# Nanobody design against a DUF4115 domain-containing protein

The target is a DUF4115 domain-containing protein from Chromobacteriaceae, and the sequence shown may be only one domain of it.

Target sequence: MADAASGHIQLNAQQAAWISVIDATGKKLQYGTLEAGSSKELTGTPPFQLKIGNAAQVQLSFNGQPVALTDKIRGTTAKIELK

The binder is a nanobody (VHH). Its starting sequence is the first baseline.

Starting design: QVQLVESGGGLVQAGDSLRLSCAASGRTDSIYAEAWFRQAPGKEREFVAAILWSTGITYYADSVRGRFTISKDNAKNTVNLRMNSLKSEDTAIYYCAAKTLSSLFNAKKDEYYDYWGQGTQVTVSS

Predicted structure:
Amino acid sequence: MADAASGHIQLNAQQAAWISVIDATGKKLQYGTLEAGSSKELTGTPPFQLKIGNAAQVQLSFNGQPVALTDKIRGTTAKIELK
Amino acid sequence: QVQLVESGGGLVQAGDSLRLSCAASGRTDSIYAEAWFRQAPGKEREFVAAILWSTGITYYADSVRGRFTISKDNAKNTVNLRMNSLKSEDTAIYYCAAKTLSSLFNAKKDEYYDYWGQGTQVTVSS
């Protein structure tokens, strides 16, 4: 049963990537390295603060919609808020 | 319940191309990911390629990247592996595998796959 205030995040790592996902309540839904080949789904309270290392190797979706990271990358890391 | 049947294996020469198909039947709407693994005699089963059904995201083993292409045909419920520039090292039984639940898994690891085909032999002679 879906929470009306919930947001859903999908992460797919082509190569190992350090990823932080913190929801509005401060909960660390993801904090650490995803291995190459990892597929992970997260549910929490928007807005979410994301920091994605090795971002060119990560695909991100929010509520079923792909989120472009390429223009958010500074060096190898992307920071993005999802709401 | 998902059933997987591989086809398209055979004997080819090094440098040739070959196309494997994996036909899925049963509760195919529950499939989250499908993959190819292979096992040569005396070796552990190893990952080849995977595709996520809904998103089309693909994964490849380093040894096949650039030579093999995994794709899906939604109308036929098939996943195909096109293998170009085959080498003798590609000789193996190729298995199709499917994952039906999606919370957390690693697409490259065989322990995460729930359903498996019986395999199709690919032999690459030099």

Numbering runs sequentially along each chain as shown, so the nanobody's numbers follow no antibody scheme.

All structures and outcomes here are computed; none is measured.

## The site

The target surface of interest combines strand residues (Asn12, Ala13, Gly37, Ser38, Ser39, Lys40, Glu41 and Gln59) with loop residues (Gln14, Gln15, Glu35 and Ala36). Most are small or polar. Gly37 and Ala36 offer little side chain to grip, while Glu35 and Glu41 bring negative charge and Lys40 brings positive charge. A binder can use side-chain packing, hydrogen bonds to side chains, and hydrogen bonds to the target's backbone.

Each round tests one or more substitutions on the current baseline. A variant that ranks higher becomes the next baseline.

## Round 1: p.Tyr32Arg

This substitution, in CDR1 of the binder, ranks higher than the starting design and becomes the baseline. The contacts do not explain why. The starting design has no reliable modelled pose, so Tyr32 has no trustworthy "before", and Arg32 shows no lasting contact with the target. One possible reason is long-range attraction between the new positive charge and acidic residues such as the target's Glu41.

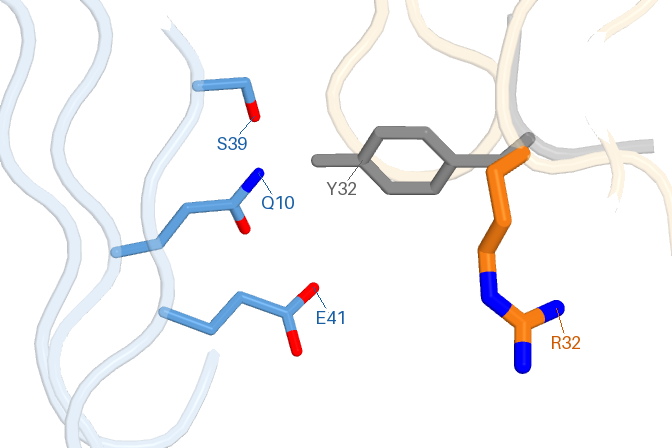
Close-up of p.Tyr32Arg, with the old side chain in gray, the new one in orange, and target residues Gln10, Ser39 and Glu41 in blue. Dashes in these pictures mark polar contacts in a single prediction; only those that persist from model to model count as bonds in the text.

## Round 2: p.Leu104Val

In CDR3, valine replaces leucine at position 104, and the change is predicted to be harmless: the variant ranks level with the baseline, which stays as it is. Leu104 rests against the target's Lys40, and so does Val104. The likely reason is that both side chains are nonpolar and differ only modestly in size, so the contact survives the trim.

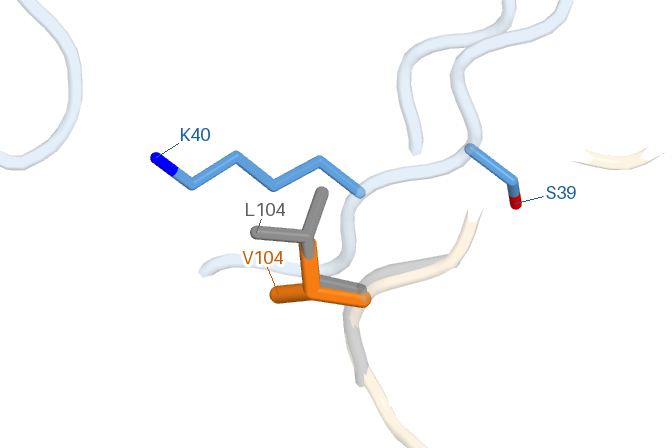
Close-up of p.Leu104Val beside target residues Ser39 and Lys40.

## Round 3: p.Lys108Tyr

Tyrosine at position 108, also in CDR3, underperforms in silico, and the baseline keeps its lysine. Lys108 packs against the target's Gly37. With Tyr108 the model no longer settles on a pose that can be trusted, so no replacement contact can be read. The bulk of the tyrosine ring may suit this spot poorly, though that is only an inference.

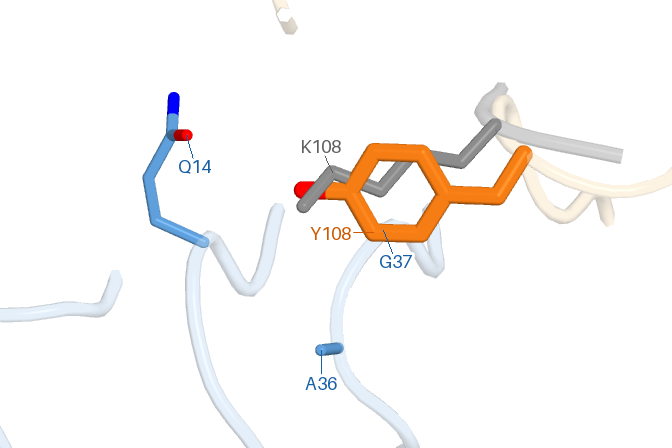
Close-up of p.Lys108Tyr with target residues Gln14, Ala36 and Gly37.

## Round 4: p.Asn106Gly + p.Lys108Gly

Two CDR3 side chains are removed together, and the variant ranks far lower, so neither change is kept. In the baseline, the side chain of Asn106 hydrogen-bonds to the backbone of the target's Ala36 and packs on Gly37, which Lys108 also touches. The double variant has no dependable pose. Glycine has no side chain to make any of these contacts, which probably contributes to the fall, but the pair cannot show which loss matters more.

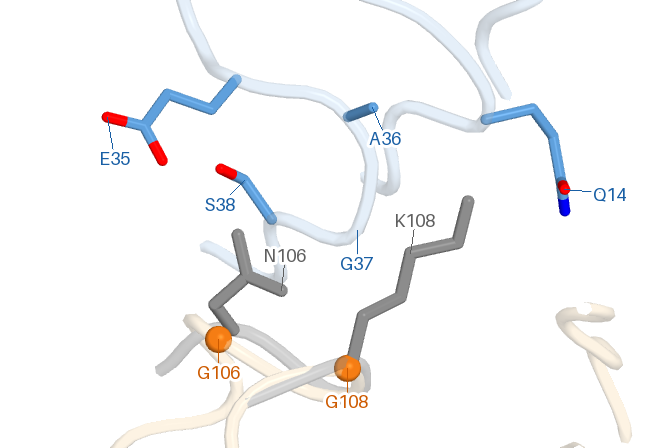
Close-up of p.Asn106Gly + p.Lys108Gly, laid onto the earlier design's pose, with target residues Gln14, Glu35, Ala36, Gly37 and Ser38.

## Round 5: p.Leu104Asp

Position 104 now receives an acidic side chain. The modelled interaction gets stronger, and Asp104 enters the baseline. Like Leu104, it packs against the target's Lys40, but its side chain also hydrogen-bonds to the backbone of Glu41. Elsewhere, the binder's Ser103 gives up a backbone-to-backbone hydrogen bond with that same Glu41. The gain plausibly comes from swapping a nonpolar side chain for one that can hydrogen-bond here.

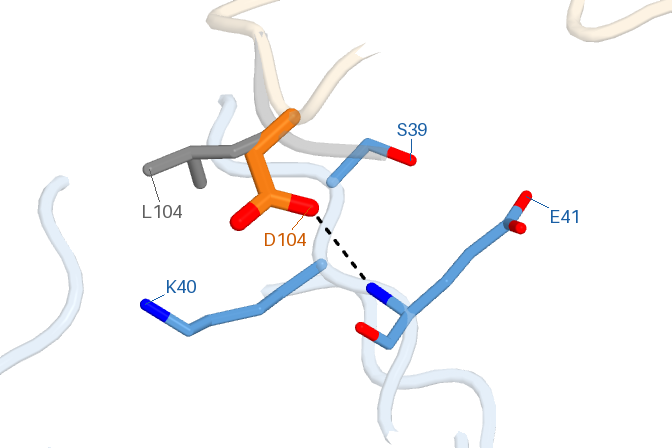
Close-up of p.Leu104Asp with target residues Ser39, Lys40 and Glu41.

## Round 6: p.Phe105Val

Next door in CDR3, valine takes the place of phenylalanine, and predicted affinity falls sharply; Phe105 stays. The phenylalanine packs on the target's Ser39, and its backbone pairs with the backbone of the same residue. The valine variant yields no credible pose. Valine is smaller and lacks an aromatic ring, so it probably cannot replace the packing surface that phenylalanine supplies.

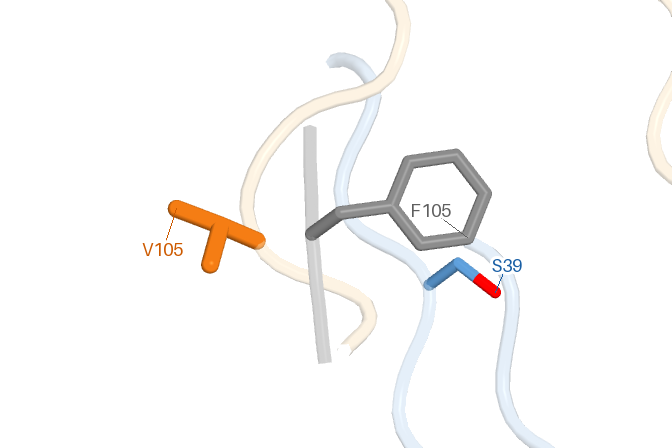
Close-up of p.Phe105Val, laid onto the earlier design's pose, with target residue Ser39.

## Round 7: p.Phe105Arg

Arginine at the same position is predicted to be strongly harmful, and the baseline is unchanged. The contacts at stake are again the packing on the target's Ser39 and the backbone hydrogen bond with it, and again the model offers no pose to rely on. Arginine is long enough to cover some surface, but it is charged and not aromatic. Size alone therefore seems a poor substitute for phenylalanine's ring.

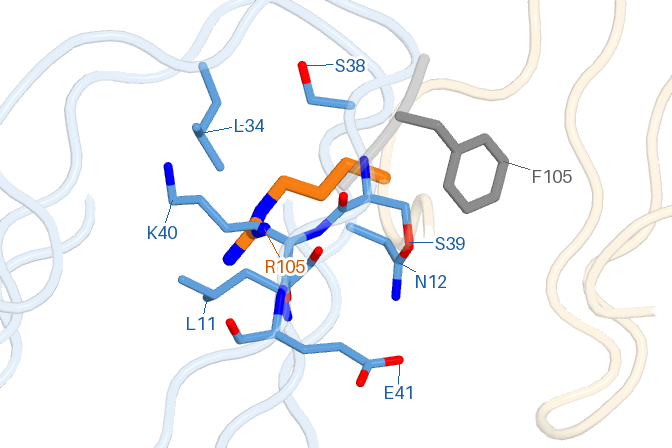
Close-up of p.Phe105Arg, laid onto the earlier design's pose, with target residues Leu11, Asn12, Leu34, Ser38, Ser39, Lys40 and Glu41.

## Round 8: p.Asp104Ala

Trimming Asp104 to alanine makes the variant rank lower, so the aspartate remains. Here the comparison is unusually clean. Ala104 still packs against the target's Lys40, but the side-chain hydrogen bond to the backbone of Glu41 is gone. Since alanine has no polar group to form it, losing that bond is the likeliest reason for the drop.

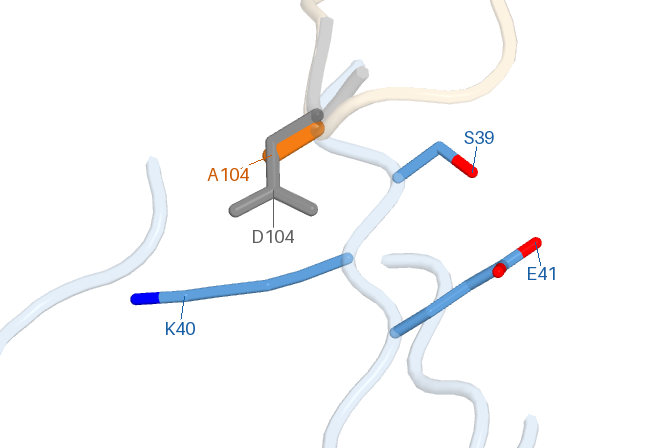
Close-up of p.Asp104Ala with target residues Ser39, Lys40 and Glu41.

## Round 9: p.Tyr59Arg

This substitution moves to CDR2 and replaces an aromatic residue with a charged one. It underperforms in silico by a wide margin, and Tyr59 is retained. In the baseline, Tyr59 hydrogen-bonds to the target's Asn12 and to the backbone of Ser38, while packing on Gln14 and Gly37. No trustworthy pose emerges for Arg59. Arginine can hydrogen-bond too, so the loss of the flat aromatic surface may be the larger problem.

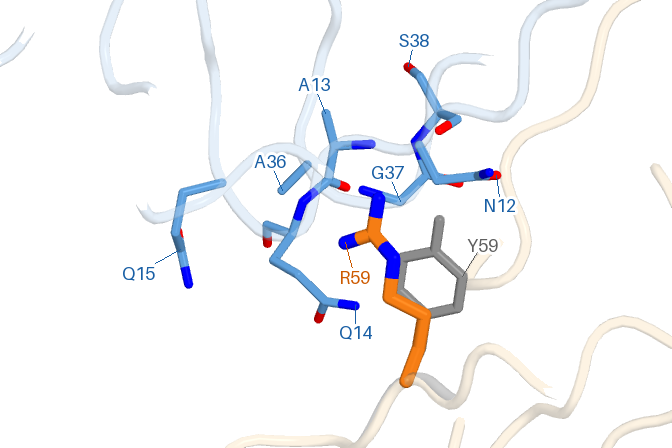
Close-up of p.Tyr59Arg, laid onto the earlier design's pose, with target residues Asn12, Ala13, Gln14, Gln15, Ala36, Gly37 and Ser38.

## Round 10: p.Thr55Ile

Isoleucine at position 55 of CDR2 makes next to no difference to the ranking, and the baseline keeps threonine. Thr55 only grazes the target's Gln10; Ile55 grazes Gln10 and Asn12. A slightly larger, nonpolar side chain gains little where contact is this light, probably because the position sits at the margin of the interface.

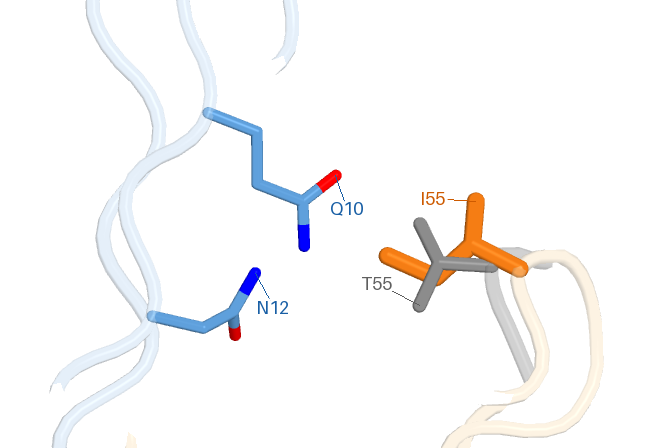
Close-up of p.Thr55Ile with target residues Gln10 and Asn12.

## Round 11: p.Ser102Lys

Lysine replaces serine early in CDR3. The variant outperforms the baseline in silico and takes its place. Neither Ser102 nor Lys102 holds a lasting contact with the target, so the contacts leave the gain unexplained. Long-range attraction between the added positive charge and the target's acidic Glu41 is one possibility.

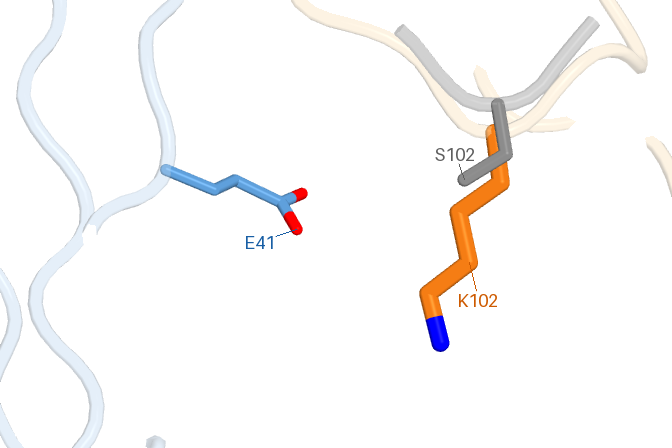
Close-up of p.Ser102Lys with target residue Glu41.

## Round 12: p.Asp104Leu

Leucine returns to position 104, now on a baseline that also carries Lys102. The variant ranks far lower, and Asp104 stays. The aspartate's packing on the target's Lys40 and its hydrogen bond to the backbone of Glu41 have no readable counterpart, because the model finds no convincing pose. Leucine cannot form that hydrogen bond, which fits the direction of the change, though perhaps not its full size.

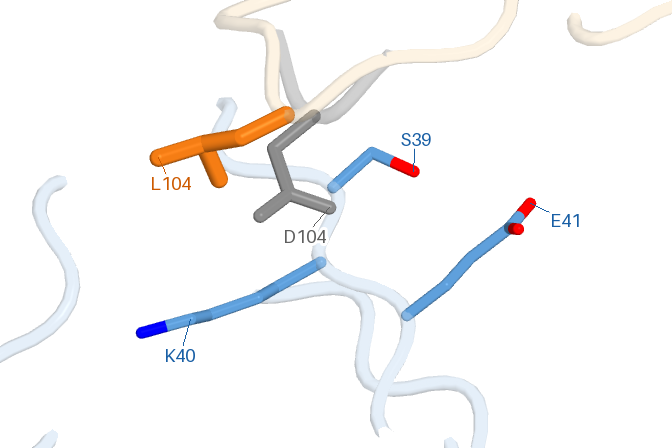
Close-up of p.Asp104Leu with target residues Ser39, Lys40 and Glu41.

## Round 13: p.Tyr59Phe + p.Lys108His

One substitution falls in CDR2 and the other in CDR3. Together they rank higher, and both are carried forward. Phe59 loses tyrosine's hydrogen bond to the target's Asn12 but packs on that residue, as well as on Gln14 and Gly37. His108 keeps the contact with Gly37 that Lys108 had and adds Ala36. Better packing by two aromatic side chains is a reasonable explanation, but the round cannot divide the credit between them.

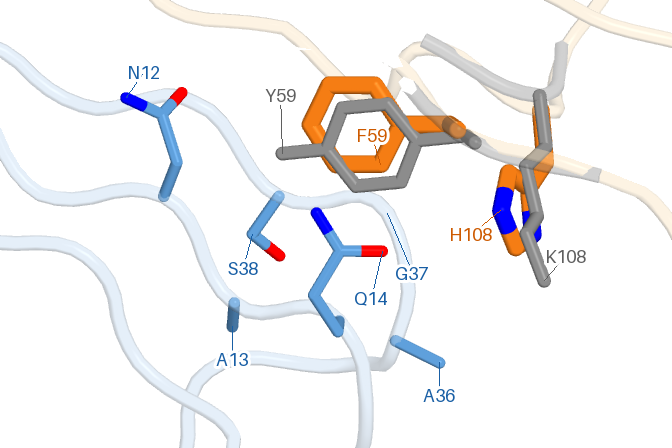
Close-up of p.Tyr59Phe + p.Lys108His with target residues Asn12, Ala13, Gln14, Ala36, Gly37 and Ser38.

## Round 14: p.Phe59Gly + p.Asp104Gln

The new Phe59 becomes glycine while Asp104 becomes glutamine. Predicted affinity falls heavily, and neither substitution is kept. Phe59's packing on the target's Asn12, Gln14 and Gly37 is at stake, along with Asp104's contacts to Lys40 and the backbone of Glu41. The variant has no pose firm enough to interpret. Removing the whole aromatic side chain probably hurts, but the effect of glutamine cannot be separated from it.

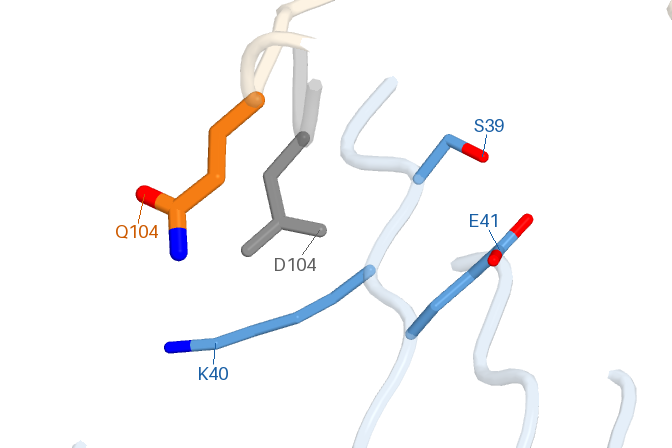
Close-up of p.Asp104Gln, laid onto the earlier design's pose, with target residues Ser39, Lys40 and Glu41.

## Round 15: p.Phe105Val on the newer baseline

The valine substitution from round 6 is tested again, now alongside Lys102, Phe59 and His108. It is still predicted to be severely harmful, and Phe105 remains. The packing on the target's Ser39 and the backbone pairing with it are the same as before, and the variant again lacks a reliable pose. The changed surroundings do not make up for what is probably a shortage of aromatic surface.

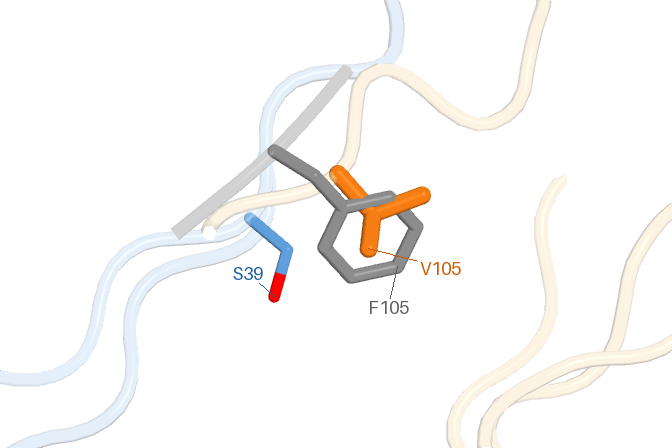
Close-up of p.Phe105Val with target residue Ser39.

## Round 16: p.Asp104Ser

Serine at position 104 performs on a par with aspartate, so the baseline stands. Ser104 packs on the target's Lys40 and, like Asp104, hydrogen-bonds through its side chain to the backbone of Glu41. A small polar group seems to be enough here, with no need for a negative charge.

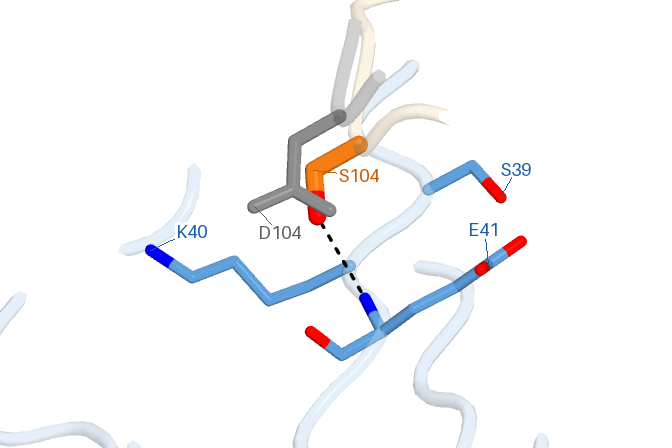
Close-up of p.Asp104Ser with target residues Ser39, Lys40 and Glu41.

## The final design

The best design is the baseline from round 13, which carries p.Tyr32Arg + p.Tyr59Phe + p.Ser102Lys + p.Leu104Asp + p.Lys108His. It ranks far higher than the starting design, and its modelled interface is confident.

Final design: QVQLVESGGGLVQAGDSLRLSCAASGRTDSIRAEAWFRQAPGKEREFVAAILWSTGITFYADSVRGRFTISKDNAKNTVNLRMNSLKSEDTAIYYCAAKTLKSDFNAHKDEYYDYWGQGTQVTVSS

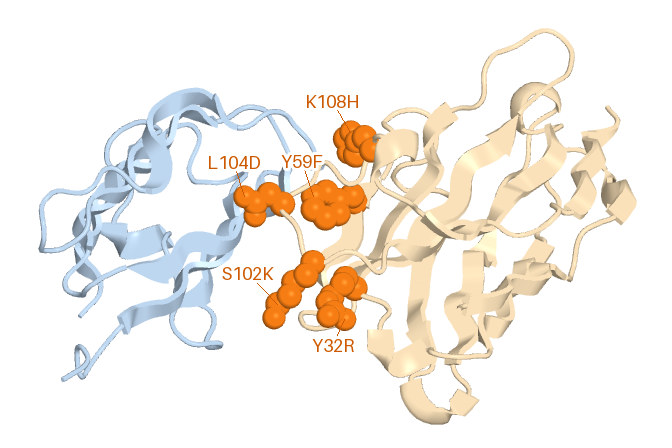
The whole final complex, with the target in pale blue, the binder in pale orange, and the side chains that differ from the start as orange spheres.

## What this target wants from a binder

The predictions favor a CDR3 that runs along the target's backbone from Glu35 to Glu41, supported by CDR2 against Asn12, Gln14 and Gly37.

Position 105 gives the firmest lesson: keep phenylalanine against the target's Ser39, since valine and arginine both fare far worse. Position 59 also favors an aromatic side chain. Arginine alone is strongly harmful there, whereas phenylalanine's success and glycine's failure each came with a second substitution.

Position 104 suits a short polar side chain that packs on Lys40 and hydrogen-bonds to the backbone of Glu41. Aspartate and serine both do this; alanine loses the bond and ranks lower. Leucine and valine were interchangeable early on, but leucine is a poor replacement for aspartate later. Glutamine was tested only beside Phe59Gly, so its own effect is unknown.

At position 108, histidine is favored with some doubt because it arrived with Phe59. Lysine is workable, and tyrosine is better avoided. Asn106 looks worth keeping for its contacts with Ala36 and Gly37, although its removal was tested only together with that of Lys108. In the final model, Lys109 also forms a salt bridge with Glu35, but no round tests it.

Away from direct contact, positive charge at positions 32 and 102 is predicted to be helpful, for reasons the contacts do not settle. Position 55 accepts threonine or isoleucine equally well and offers little leverage.